# Designing a minibinder for an exposed sheet surface

A binder for this site must cover exposed hydrophobic side chains on a set of strands while accommodating the charged and polar groups among them. The target is a carboxypeptidase regulatory-like domain-containing protein from Gammaproteobacteria, and the binder is a helical protein of 81 residues. All structures and binding outcomes here are computed, not measured.

Target: MLSIKKNLGLLAMTAALAACASNPNDLPDFPEHEYAATQQVGEGVINGDLYLTSASGAIQKGTNTKVALEPATSYMKAYYAKFGNLDAAKRDPDVQPPVLDPRRATYVREATTDQNGRFDFDHIPNGTYYISSELTWSAQSDGKTITEGGTVTKLVTVSGSQPQKVLLTR

Starting binder: MKEVLALFESDSHDARIEGLERLYDAKMRPEARAEVKEVIEKAHQSPNKFARNFADLFKDFPELFERLGLDPADFPPLDDD

Modelled complex:
């Protein structure tokens, strides 16, 4: 583990305050105390699968797709309430999601799904987390190519070392 | 578990997803094994396309099929129409 990240985490609070000043979507202030209370290492295991469904009922595997796991803070609760389960077809391409406070990045764990849409996290401290991803694909509707899918987010509670099975779907 | 097939066949998207999540959660519990097997078998034969697609998702878990005594060859791919 790089001790520089821990030291830069403290120094980066000033840079992250500048990023918070540019938050246009009324996200709450970055809750340093909620993040500071989180443990960095644990015994938790998550075995998950990423699948999204189409309007026709087909199931799309989320292959080779990034999955994020992060503490369920008040900050991310506010973000995911708006953007965590958003259909790509309903997005206004001229509207950008808010820029998240850069201090968040050190608390995000990332996995990549395999060819079957499976992902794993290990060494997860006990606690409550958001698991999130984005999966899109091209489909045909009335002779037009459309983008289906979007973001998906679930709340998960990790306790102990028993693997927790998670289906990340909507 | 008896409600899962009805959830798969619902007109409500949220209800169908609830059914999928319930079956996914139950699949690893030994006490639910017979019920999980029954739901997969019945849903695959359902006239409802969502029920067939959701049940057939579980072909992606070959260890589950082995434990349930199911042969993936008896669950041929479904038409997306």
């Amino acid at each position: 583990m790089l001790s520089i990240k821990k030291n830069l985490g403290l120094l980066a609070m000033t840079a992250a305050l500048a990023a918070c000043a540019s938050n246009p979507n009324d996200l709450p202030d970055f809750p340093e105390h909620e993040y500071a209370a989180t443990q960095q290492v644990g015994e938790g295991v998550i075995n998950g699968d990423l699948y999204l469904t189409s309007a026709s009922g087909a199931i799309q595997k989320g292959t080779n797709t990034k999955v994020a796991l992060e503490p369920a803070t008040s900050y991310m609760k506010a973000y995911y309430a708006k953007f965590g389960n958003l259909d790509a077809a309903k997005r206004d391409p001229d509207v950008q999601p808010p820029v998240l406070d850069p201090r968040r990045a050190t608390y995000v764990r990332e996995a990549t799904t395999d060819q079957n849409g499976r992902f794993d996290f290990d060494h997860i401290p006990n606690g409550t987390y958001y698991i999130s991803s984005e999966l899109t694909w091209s489909a045909q509707s009335d002779g037009k190519t459309i983008t289906e899918g979007g973001t998906v987010t679930k709340l998960v509670t990790v306790s102990g070392s028993q693997p927790q099975k998670v289906l990340l779907t909507r | 578990m008896k409600e899962v097939l009805a959830l798969f066949e619902s007109d409500s998207h949220d209800a169908r997803i609830e059914g999928l999540e319930r079956l996914y959660d139950a699949k690893m519990r030994p006490e639910a094994r017979a019920e999980v097997k029954e739901v997969i078998e019945k849903a695959h034969q359902s006239p409802n396309k969502f029920a067939r697609n959701f049940a057939d998702l579980f072909k992606d878990f070959p260890e589950l099929f082995e434990r349930l005594g199911l042969d993936p060859a008896d669950f041929p791919p479904l038409d997306d129409d």

Each variant is made from the incumbent, the best design so far, and compared with it. Mutations are always in the binder.

## M28D

Problem: Met28, in a binder loop, only grazes target Lys165. What does aspartate do here?

Solution: The variant is a better predicted binder and becomes the incumbent, so M28D carries forward. Asp28 also only grazes the lysine, so direct contact does not explain the gain, though longer-range charge attraction might.

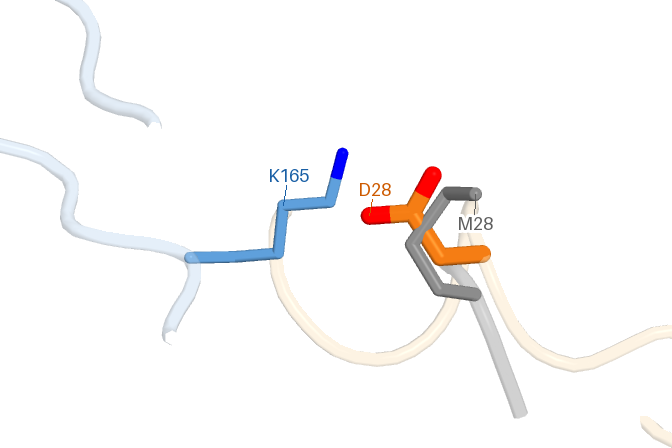
M28D near target Lys165, with the old side chain gray, the new one orange and target residues blue. These views use one predicted model apiece and draw its polar contacts as dashes; a bond that most other predictions lack is treated as absent in the text.

## L20F

Problem: Leu20, on binder helix 2, rests against target Leu167. How does the larger phenylalanine fare?

Solution: It is predicted to bind far more weakly, and Leu20 stays. No reliable binding arrangement emerges, perhaps because the rigid ring does not fit the leucine's space.

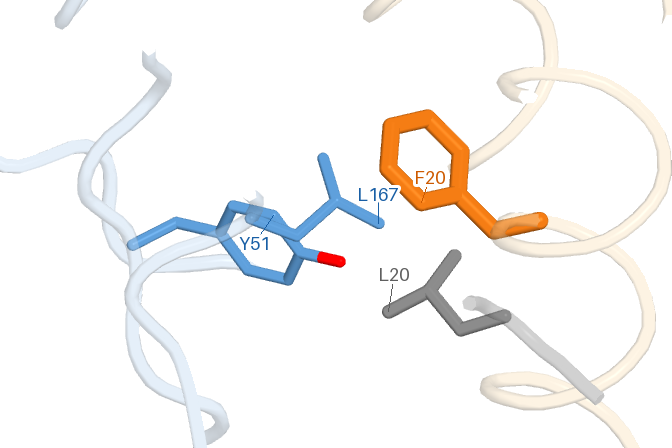
L20F with target Tyr51 and Leu167.

## D60N

Problem: Asp60, on binder helix 4, forms a salt bridge with target Lys61. What follows from swapping the acid for its neutral amide?

Solution: Binding is much less likely, by the model, and the incumbent stands. Asn60 touches Lys61 and hydrogen-bonds to it, which suggests that the missing charge is what matters.

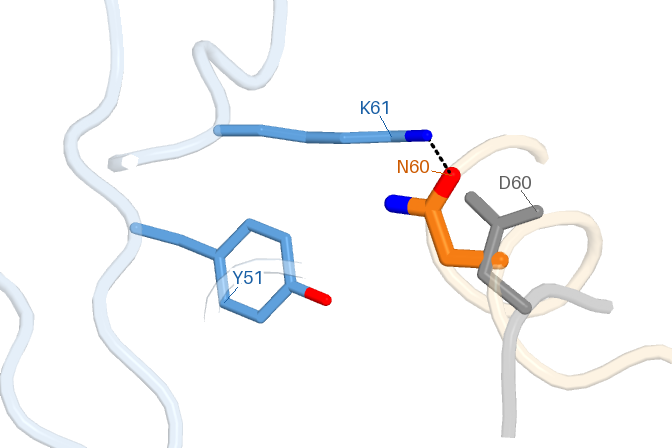
D60N with target Tyr51 and Lys61.

## L20F+F54I

Problem: Binder Leu20 meets target Leu167, while Phe54 on helix 4 covers target Thr53 and Ile59. What if the first grows and the second shrinks?

Solution: This is a far poorer predicted binder and is dropped. Its placement is uncertain, and L20F, already harmful alone, could account for that.

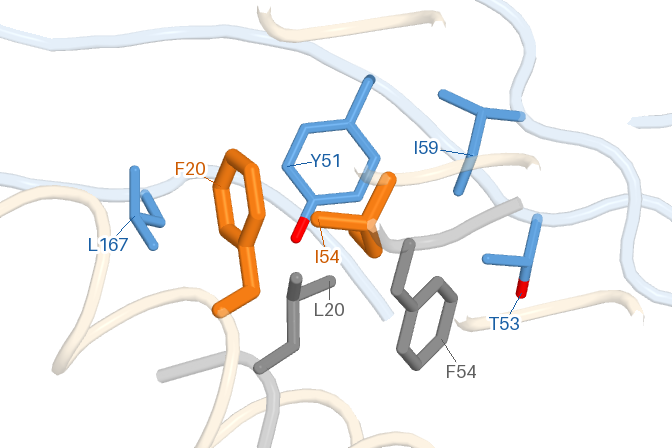
L20F+F54I with target Tyr51, Thr53, Ile59 and Leu167.

## L57Y

Problem: Leu57, on binder helix 4, lies against target Tyr51 and Ile59. How does tyrosine compare?

Solution: Predicted binding is far weaker, so leucine remains. Tyr57 keeps both partners, and binder Asp60 and Phe61 gain contacts with target Arg118. These contacts do not explain the loss.

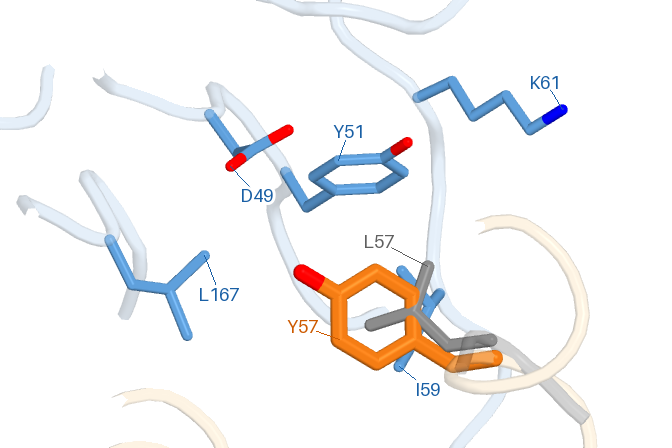
L57Y with target Asp49, Tyr51, Ile59, Lys61 and Leu167.

## L20F+F61D

Problem: Binder Leu20 touches target Leu167, and Phe61, in a binder loop, touches target Asp49. What happens with a ring at the first position and an acid at the second?

Solution: The model rates the pair much less likely to bind, and it is set aside. No convincing complex forms, and L20F may again be enough to explain it.

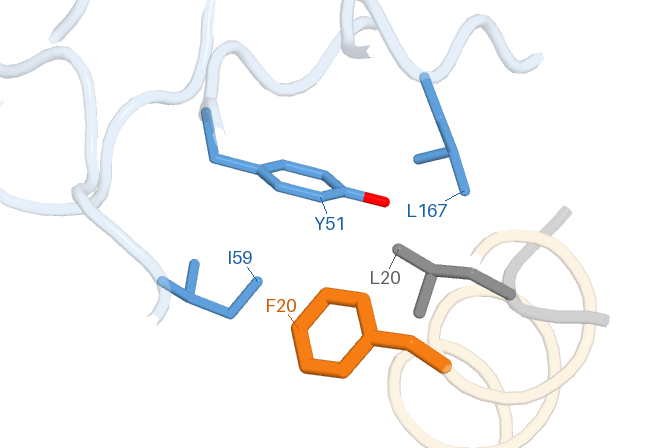
L20F with target Tyr51, Ile59 and Leu167.

## H13Y+F61D

Problem: His13, on binder helix 2, brushes target Thr53 and Arg170, while binder Phe61 meets target Asp49. What do tyrosine and aspartate do in their places?

Solution: They make a far poorer predicted binder, leaving the incumbent unchanged. The complex is too uncertain to interpret, and neither mutation can be singled out.

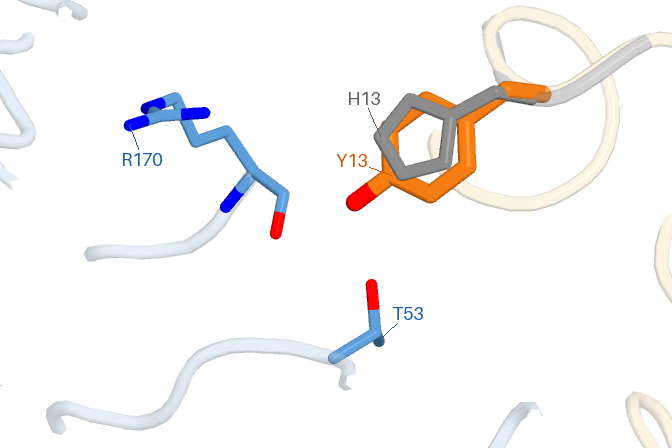
H13Y, overlaid on the incumbent's pose, with target Thr53 and Arg170.

## L20M+N53D

Problem: Binder Leu20 contacts target Leu167. Asn53, on helix 4, hydrogen-bonds to the backbone of target Gly57 and lies against Gly57 and Ala58. How do two replacements of similar size fare?

Solution: The variant is predicted to bind much more weakly and is discarded. It has no dependable placement. Aspartate cannot donate a hydrogen bond as asparagine can, and methionine is more flexible than leucine, so either could contribute.

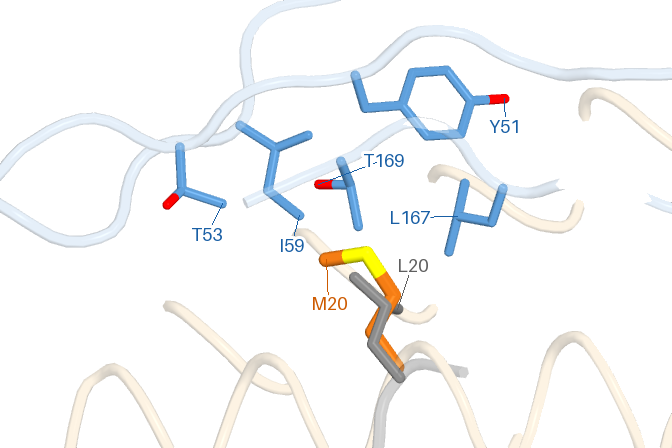
L20M with target Tyr51, Thr53, Ile59, Leu167 and Thr169.

## F54L

Problem: Binder Phe54 spans target Thr53 and Ile59. What changes with leucine?

Solution: The result is a poorer predicted binder, and the incumbent holds. Leu54 only skims Ile59, suggesting that its shape fits this spot less well.

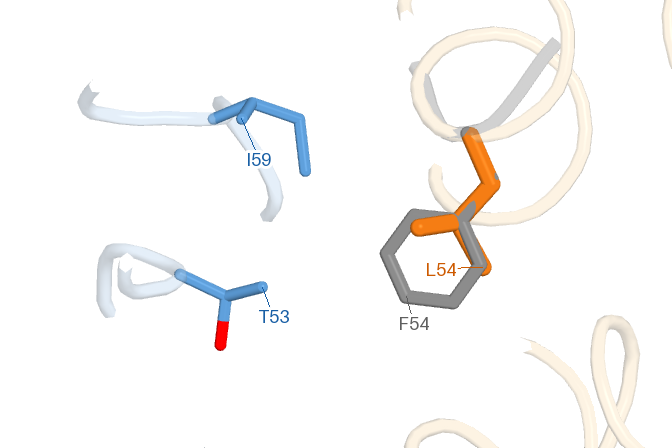
F54L with target Thr53 and Ile59.

## N53L

Problem: Binder Asn53 sits against target Gly57 and Ala58, bonding to the glycine's backbone. What does nonpolar leucine do there?

Solution: By the model, binding becomes far less likely, so Asn53 stays. No clear binding mode appears, plausibly because leucine's side chain cannot make that hydrogen bond.

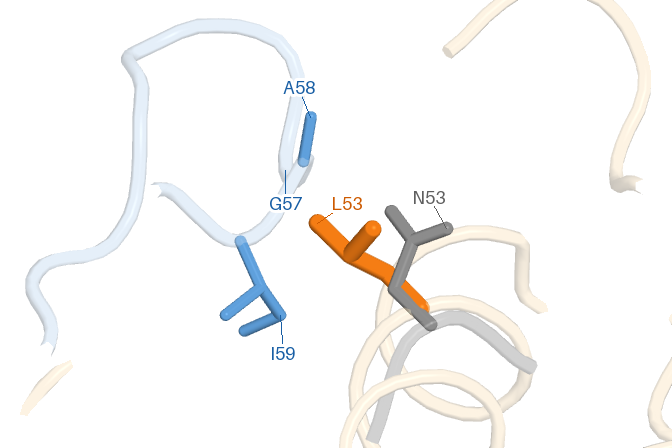
N53L, overlaid on the incumbent's pose, with target Gly57, Ala58 and Ile59.

## E21A+K49Q

Problem: Glu21, on binder helix 2, forms a salt bridge with target Lys154. Lys49, on helix 4, hydrogen-bonds to the backbone of target Ser56. What if both become neutral?

Solution: Predicted binding is much weaker, and neither mutation is kept. The binder's position is unresolved, and the loss of either polar contact could be responsible.

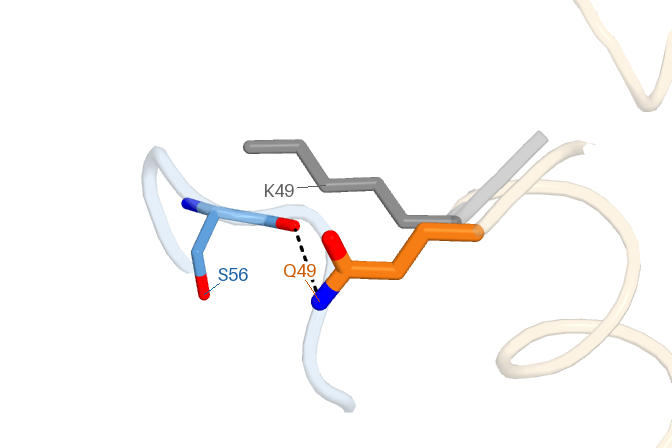
K49Q with target Ser56.

## L20R+D60E

Problem: Binder Leu20 meets target Leu167, and binder Asp60 pairs with target Lys61. How do arginine and a longer acid compare?

Solution: This far poorer predicted binder is rejected. No trustworthy complex emerges. Arginine may bury a charge at a hydrophobic contact, or glutamate may misalign the salt bridge.

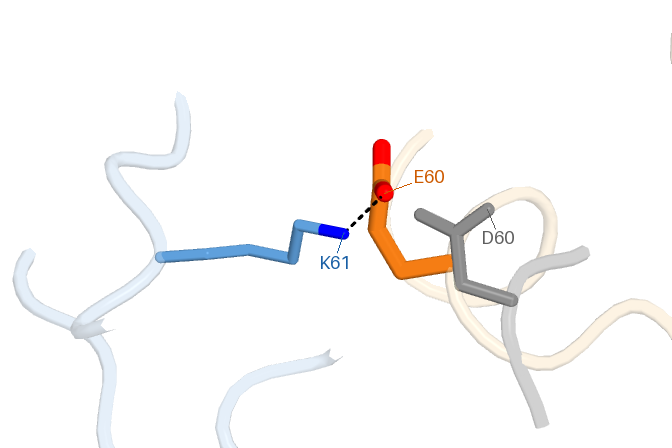
D60E with target Lys61.

## E21L+L57Q

Problem: Binder Glu21 pairs with target Lys154, and binder Leu57 covers target Tyr51 and Ile59. What if the first turns nonpolar and the second polar?

Solution: The variant is far less likely to bind, by the model, and the incumbent remains. Its contacts cannot be read reliably, but leucine cannot form a salt bridge, and glutamine probably suits the hydrophobic patch poorly.

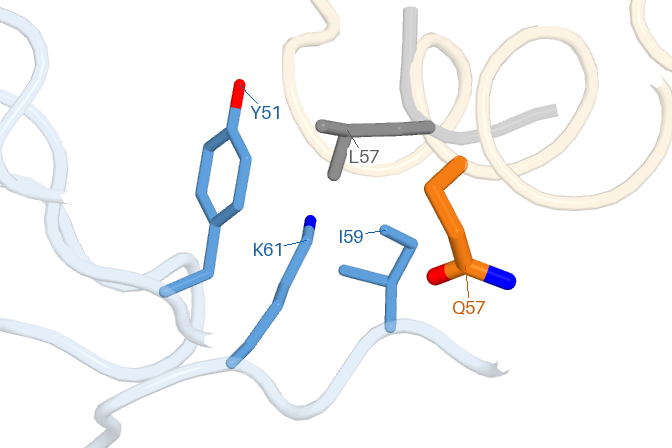
L57Q, overlaid on the incumbent's pose, with target Tyr51, Ile59 and Lys61.

## E21G+N53E

Problem: Binder Glu21 reaches target Lys154, and binder Asn53 bonds to target Gly57. What do glycine and glutamate bring?

Solution: The pair is predicted to bind far more weakly and is dropped. It finds no definite placement. Glycine may loosen helix 2, while glutamate may forfeit the bond to the target's backbone.

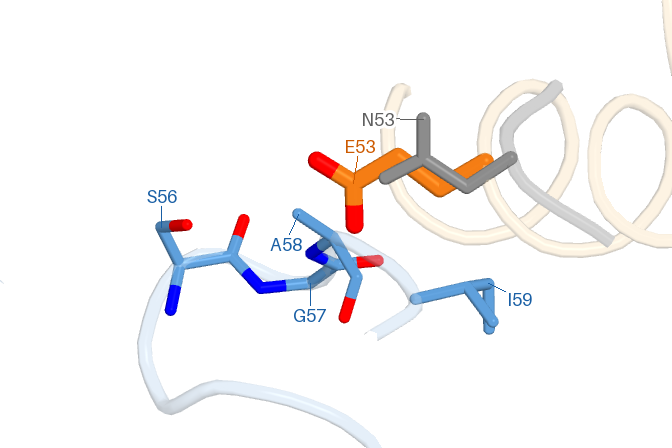
N53E, overlaid on the incumbent's pose, with target Ser56, Gly57, Ala58 and Ile59.

## F50S+F54M

Problem: On binder helix 4, Phe50 lies over target Gly57, and Phe54 over target Thr53 and Ile59. What happens when serine and methionine replace the rings?

Solution: A much poorer predicted binder results, and the incumbent stands. The docking is uncertain. Reduced hydrophobic coverage is a plausible cause, though each mutation's share is unknown.

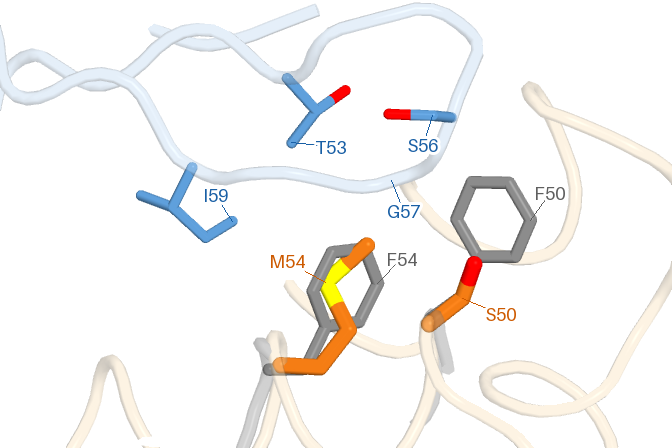
F50S+F54M with target Thr53, Ser56, Gly57 and Ile59.

## L57K

Problem: Binder Leu57 contacts target Tyr51 and Ile59. How does lysine, a hydrocarbon chain with a charged tip, fare?

Solution: The model finds binding far less likely, and Leu57 stays. Lys57 touches the same partners, so contacts alone give no explanation. A positive charge beside a hydrophobic patch and target Lys61 may be costly.

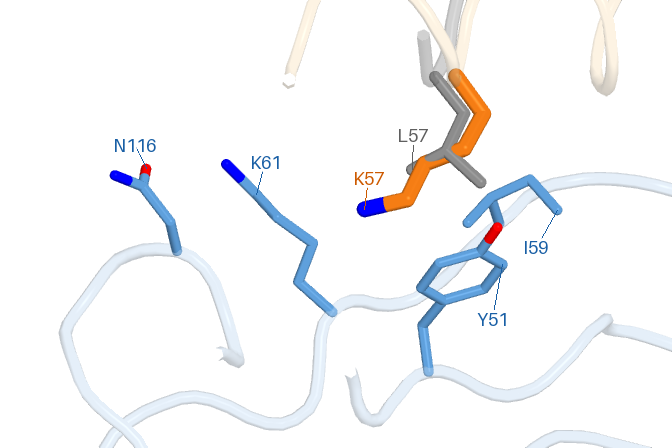
L57K with target Tyr51, Ile59, Lys61 and Asn116.

## H13Y+F54I

Problem: Binder His13 lightly touches target Thr53 and Arg170, while binder Phe54 covers target Thr53 and Ile59. What do tyrosine and isoleucine do together?

Solution: Predicted binding is far weaker, and the variant is set aside with no credible complex. H13Y has now appeared in two unfavorable pairs, which casts suspicion on it without isolating it.

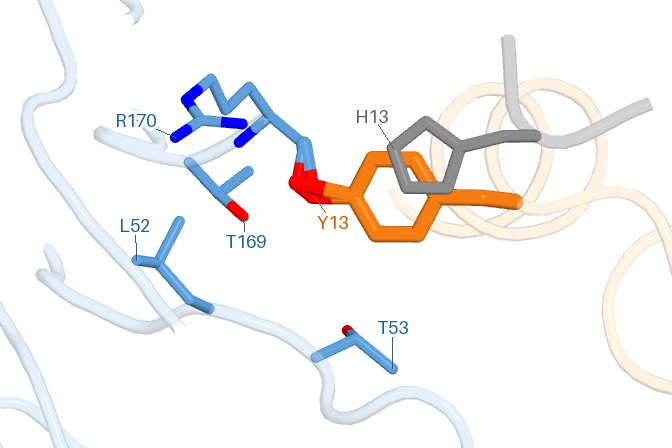
H13Y with target Leu52, Thr53, Thr169 and Arg170.

## F54I+F61D

Problem: Binder Phe54 covers target Thr53 and Ile59, and binder Phe61 rests on target Asp49. What if they become isoleucine and aspartate?

Solution: The variant is predicted to bind far more tightly and becomes the incumbent. Ile54 lies against Ile59, while Asp61 has no lasting target contact. Elsewhere, binder Ile17 gains target Thr53, and binder Asp28 forms a salt bridge with target Lys165, although binder Lys27 brings a like charge near that lysine. Binder Glu21 loses its salt bridge, and binder Tyr24 and Asn53 stop pressing against target Lys165 and Gly57, respectively.

The gain may therefore come from a resettling of the whole interface. Neither mutation is tested alone, so the credit belongs to the pair. Their earlier losses may reflect their partners, L20F and H13Y.

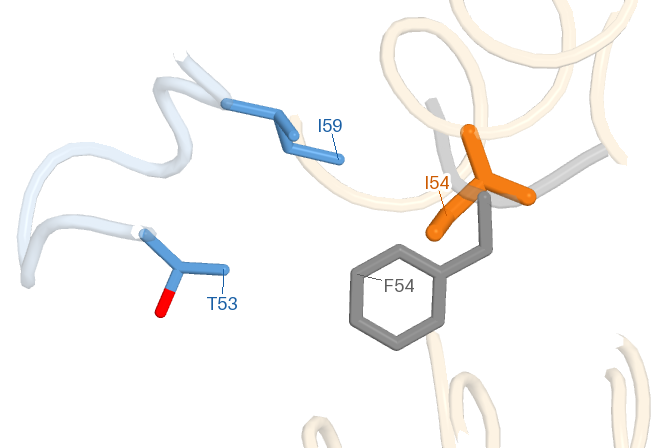
F54I with target Thr53 and Ile59.

## M28D+F54I+F61D

The best design overall carries these three mutations and is a far better predicted binder than the start, with a confidently modelled interface.

Final binder: MKEVLALFESDSHDARIEGLERLYDAKDRPEARAEVKEVIEKAHQSPNKFARNIADLFKDDPELFERLGLDPADFPPLDDD

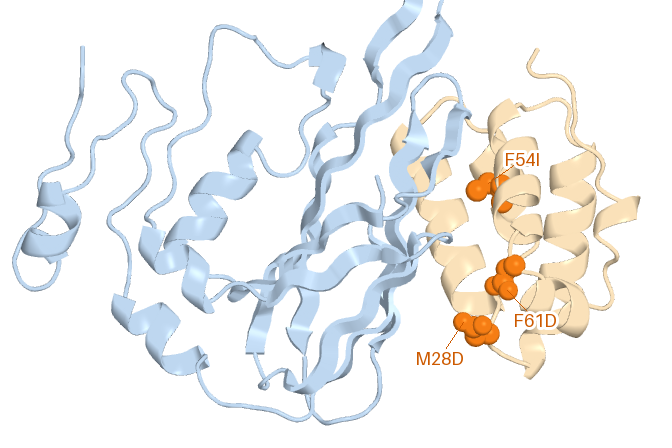
The final complex, with the target pale blue, the binder pale orange and the side chains that differ from the start as orange spheres.

## What this target wants

The predictions favor aliphatic side chains on the target's hydrophobic residues: binder Leu20 on target Leu167, Leu57 on target Tyr51 and Ile59, and Ile54, when paired with Asp61, on target Ile59. Binder Ile17, Tyr24 and Phe50 extend this surface, with Tyr24 also hydrogen-bonding to target Asp49 and the Val166 backbone, though none of the three is varied alone.

Among polar contacts, the predictions favor binder Asn53 for the backbone of target Gly57, and aspartates at binder positions 60 and 28 for target Lys61 and Lys165. The final design does without the salt bridge from binder Glu21.

They disfavor phenylalanine at binder position 20, tyrosine or lysine at 57, leucine at 53 or 54, and a neutral amide at 60. Tyrosine at 13 is suspect but unproven, since a mutation from an unfavorable pair can still belong to a favorable one.